The target is the RmlD-like substrate binding domain-containing protein from Paenibacillus.

Target sequence: MTAKERALRVIVTGTEGELGNTLVYGTNEPGIAVLGFSRSGMDVNDLEHCRQVVKRYQADAVIHCEPALPIRNVALAANEFGAKLVYVIQGDASEAEKEIGPLAHRAYIVQLDRELAHSPEPNKELSTFLVRLVLTDNYGLYQLSASGELAWHAFKQHKTWRSSVR

Starting binder sequence: MTEEEFKRVEELKAELKAAYEEMQENSGKTLNQLKKSKDPKDRKAFRRFMKKANPIYKKDLAIVLGIDEEDVPEDILQGDYKNL

All structures and effects described here come from computation, and none has been measured by experiment.

The first mutant is M1Y. In the starting design, which serves as the baseline, binder M1 lies against target R6 and forms a backbone hydrogen bond with target E5. One would expect the mutant to bind much more weakly than the baseline. The tyrosine touches target R6 and A7, but the hydrogen bond disappears and binder F6 loses its contact with A7. The bulky ring may be crowding the end of the chain out of position.

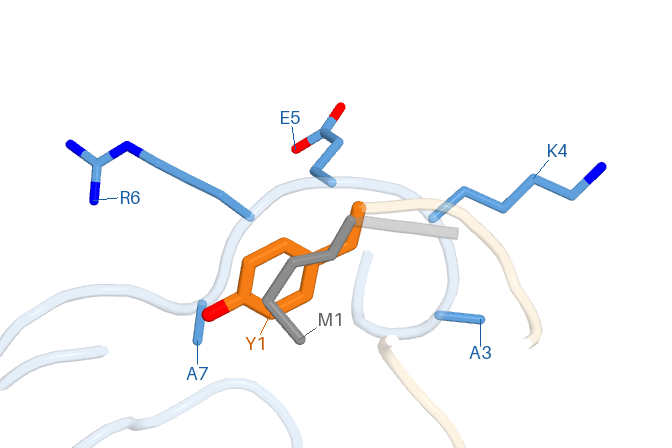
M1Y near target E5, R6 and A7, with the old side chain in gray, the new one in orange and target residues in blue. Here and below, any dashes link polar atoms that lie close in one sampled model; the discussion ignores those that don't recur across predictions.

The next mutant is A14L+F49D. Binder A14, in helix 1, only grazes target N28, while F49, in helix 3, rests against target Y25. Binding probably deteriorates sharply. No reliable bound arrangement emerges, so there are no new contacts to inspect. Putting a charge where a nonpolar ring met Y25 is a plausible cause, although the larger residue at position 14 could also contribute.

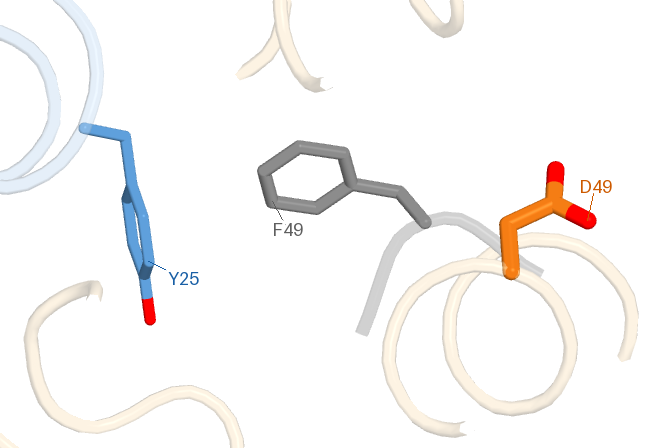
F49D beside target Y25, with the mutant laid onto the baseline's pose.

Y57F+L65W alters two residues in helix 3. Binder Y57 contacts target V24 and hydrogen bonds to the backbone of target V34 and G36, while binder L65 leans on the target's own Y57. The predicted result is a major setback. Here too, the binder cannot be placed with confidence. Phenylalanine lacks the hydroxyl that lets a tyrosine side chain form hydrogen bonds, and tryptophan may be too large for the leucine's space. Either swap could be responsible.

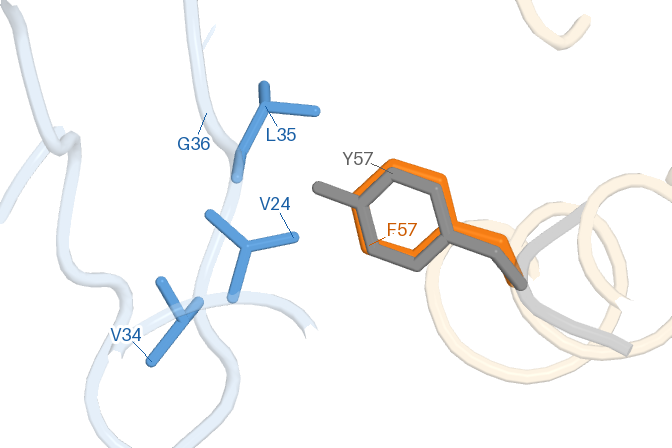
Binder Y57F with target V24, V34, L35 and G36.

D60Y changes a helix 3 residue that has no consistent contact with the target. Against the baseline, the computed binding is better. The new tyrosine lies on target A33 and hydrogen bonds to the backbone of V34. It likely suits this strand because it reaches farther than aspartate and offers both a ring for the small nonpolar side chain and a hydroxyl for the backbone.

Contacts shift along helix 1 as well. Binder F6 trades target E5 and R6 for G31, binder K17 reaches target N28, and binder Q24 hydrogen bonds to target K124, while binder Y20 stops packing against target T22. D60Y is carried forward as the new baseline.

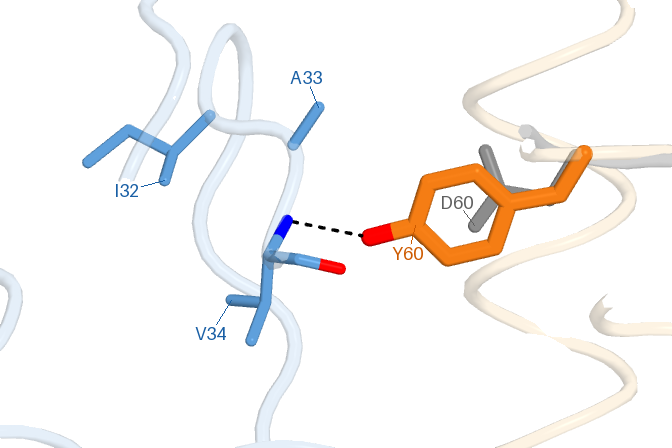
D60Y alongside target I32, A33 and V34.

In N32M+Q78E, the first swap replaces a helix 2 asparagine that touches target E18. The second replaces a loop glutamine that contacts target T15 and Y25 and hydrogen bonds to T15 and the backbone of G36. This mutant should bind about as tightly as the baseline, according to the prediction. Methionine spreads across target E16, E18 and N21, whereas glutamate gives up the glutamine's contacts and just brushes target S38 and S40. A gain at one site may offset a loss at the other, or both effects may be small.

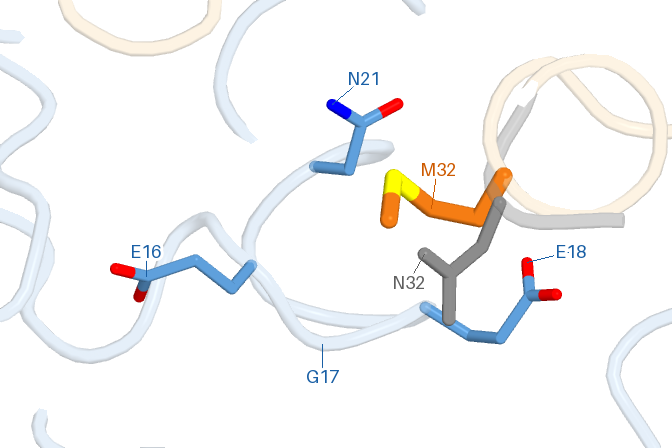
N32M among target E16, G17, E18 and N21.

I76G removes a loop side chain that sits against target L35, F37 and Y57. Binding probably persists at about the same strength. The glycine backbone now hydrogen bonds to target S38, binder L77 takes up contact with target F37, and binder Q78 reaches target V24, though binder P73 and D75 lose target R56. The loop appears flexible enough to make up for the missing side chain by rearranging. With no clear gain, the baseline keeps its isoleucine.

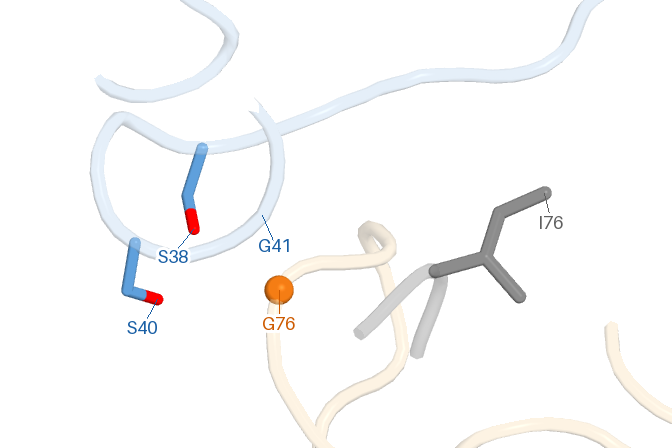
I76G near target S38, S40 and G41, with the baseline binder laid onto the mutant's pose.

Y20G applies the same kind of truncation to helix 1, where the tyrosine covers target Y25 and G26 and hydrogen bonds to T22. In prediction, this is a large setback. Glycine makes no lasting contact, and binder K17 lets go of target N28. A helix probably cannot rearrange to fill the gap as a loop can, and glycine also tends to destabilize helices.

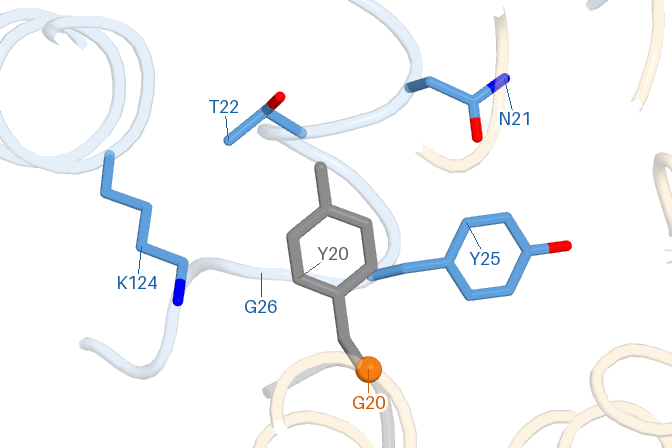
Y20G facing target N21, T22, Y25, G26 and K124.

The next mutant is E10Q+A53G. Binder E10, in helix 1, lies against target P30 and hydrogen bonds to the backbone of G31, while A53, in helix 3, touches target Y25. Modelled against the baseline, the mutant comes out worse. Glutamine only skims the target loop from N28 to G31, and glycine no longer reaches Y25. The hydrogen bonds from binder Q24 to target K124 and from binder Y57 to target V34 also vanish. Both swaps give up contacts, so their shares of the loss cannot be separated.

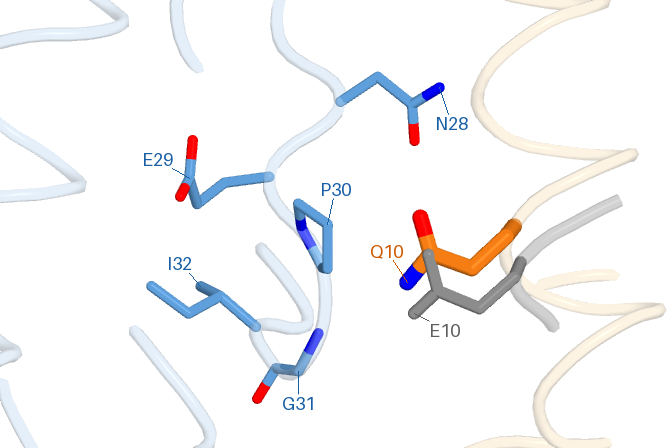
E10Q at target N28, E29, P30, G31 and I32.

E10M changes the glutamate that contacts target P30 and G31, this time alone. One would expect far weaker binding than from the baseline. Methionine still rests on P30 but cannot supply the hydrogen bond to G31, and binder K17, Q24 and A53 each lose a contact. Since neither glutamine nor methionine preserves that bond, the carboxylate may be what holds this part of helix 1 against the target loop.

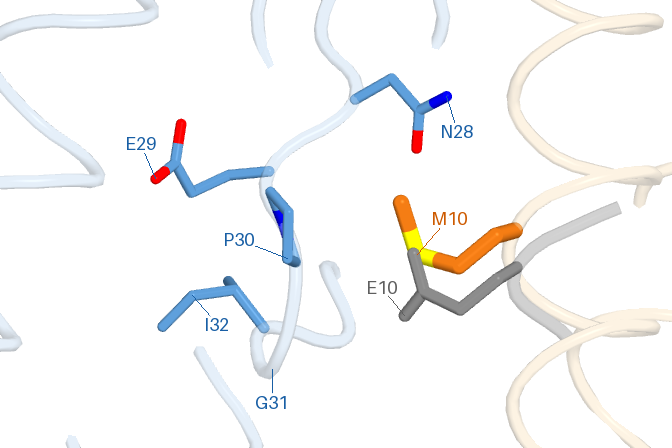
E10M beside the target segment from N28 to I32.

L65T places a smaller, more polar residue where leucine meets target Y57. Binding probably deteriorates a great deal. Threonine nevertheless touches target L35 and Y57, and binder I67 gains target R56 and Y57, so the local contacts do not explain the result. Farther away, binder E10 and Q24 lose their hydrogen bonds and A53 leaves target Y25. Leucine may help seat the whole binder, and the branched threonine is also less suited to a helix.

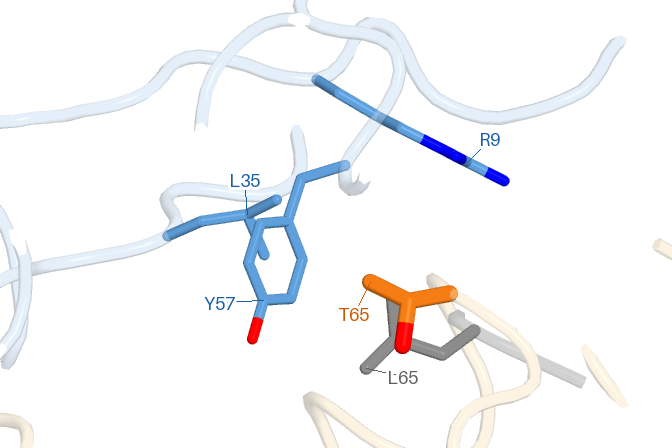
L65T with target R9, L35 and Y57.

D75R reverses the charge of a loop residue that forms a salt bridge with target R56, touches target G41 and Y57, and hydrogen bonds to the latter. The computed verdict is a neutral change. Arginine loses those contacts and sits near the like charge of R56, and binder P73 parts from R56 too. The salt bridge may be worth little, as is common for charge pairs exposed to water.

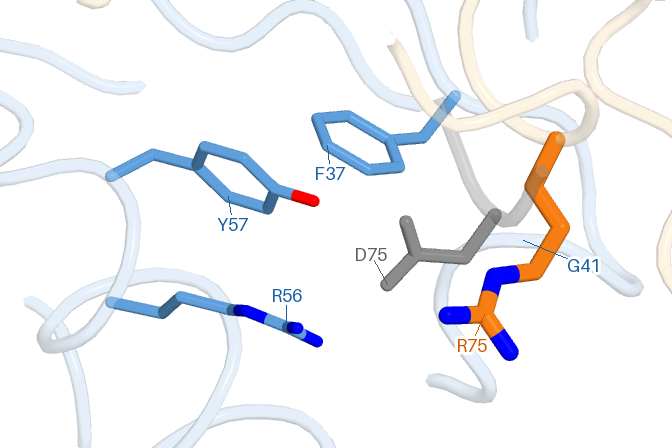
D75R near target F37, G41, R56 and Y57.

D75I replaces the same aspartate, the partner of target R56, with a nonpolar residue. Mutant and baseline are roughly equivalent in predicted binding. Isoleucine retains only the contact with target G41. With negative, positive and nonpolar side chains faring alike, position 75 seems to contribute little, and the aspartate stays.

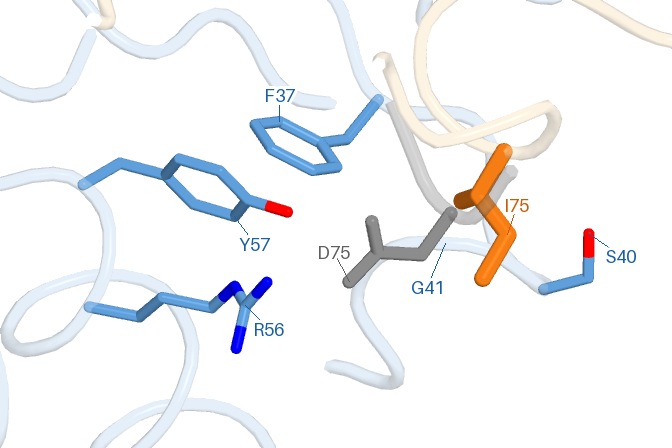
D75I near target F37, S40, G41, R56 and Y57.

N32V+I76L changes the asparagine beside target E18 and the isoleucine on target L35, F37 and Y57. One would expect this mutant to bind more tightly than the baseline. Valine touches both target E18 and N21, and leucine keeps all three of the isoleucine's partners. The hydrogen bond from binder Y20 to target T22 and the salt bridge from binder D75 to target R56 are lost, which suggests that neither is essential. A snugger nonpolar fit at either site could explain the gain, but neither swap is tested alone. Both join D60Y in the new baseline.

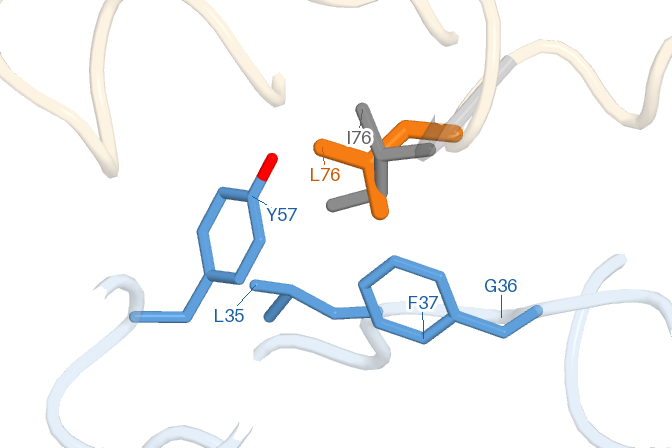
I76L against target L35, G36, F37 and Y57.

T2M+E3D alters two residues near the binder's N-terminus, neither of which holds a contact with the target. Binding probably remains much as it was. The replacements likewise form no stable contacts, which would account for the lack of effect, and they are not retained.

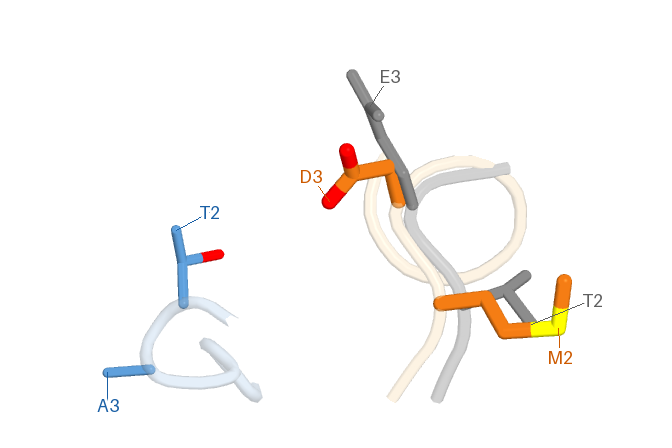
The binder swaps T2M+E3D, shown with target T2 and A3.

M1Y is now made in the current baseline, where the methionine lies against target R6 and A7. The prediction is a setback, though milder than in the starting design. Tyrosine keeps both contacts and adds target E5, but binder F6 loses target G31. In both backgrounds the ring costs F6 a contact, so it may disturb how the start of helix 1 sits.

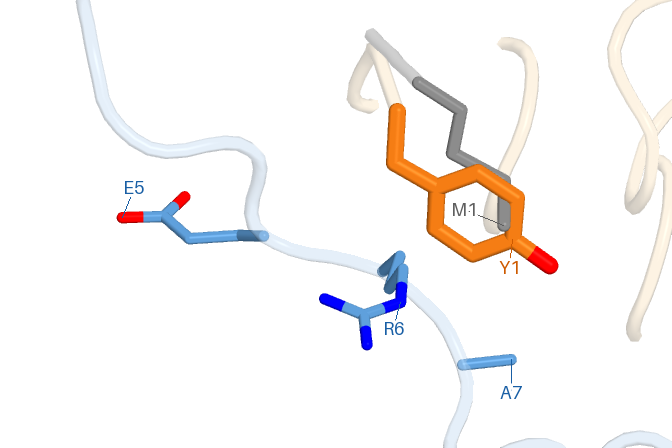
M1Y in the current baseline, with target E5, R6 and A7.

The best design overall is D60Y+N32V+I76L. It is predicted to bind far better than the starting design, and its interface is modelled with confidence.

Final binder sequence: MTEEEFKRVEELKAELKAAYEEMQENSGKTLVQLKKSKDPKDRKAFRRFMKKANPIYKKYLAIVLGIDEEDVPEDLLQGDYKNL

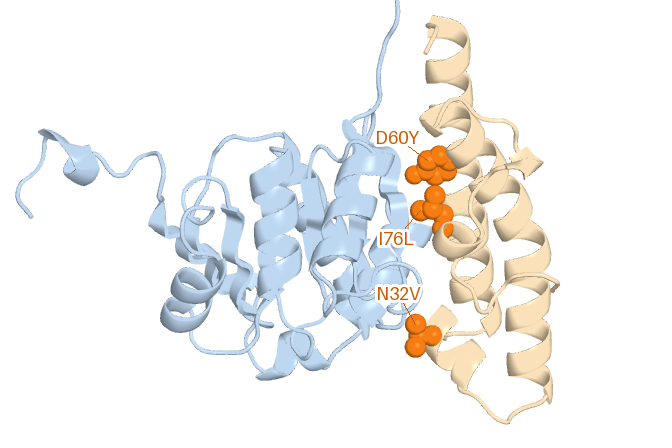
The final complex, with the target in pale blue, the binder in pale orange and the side chains that differ from the start as orange spheres.

The predictions favor a binder that surrounds target Y25 with nonpolar and aromatic side chains, here L16, Y20, L31 and F49. Along the target strand from A33 to G36, they favor tyrosines that combine packing with hydrogen bonds to the backbone, as at binder positions 57 and 60, with the clearest evidence for 60. Glutamate is preferred at binder position 10, facing target P30 and G31, as are leucine at 65, facing target Y57, and methionine over tyrosine at 1. Valine at 32 and leucine at 76 are favored as a pair.

Binder positions 2, 3 and 75 appear tolerant, and a salt bridge to target R56 seems optional. The swaps to avoid are those that remove the ring at position 20, give up the hydrogen bond at 10, put threonine at 65 or put tyrosine at 1. A charge at 49, glycine at 53, loss of the hydroxyl at 57 and tryptophan at 65 also call for caution, although each is seen only alongside another swap.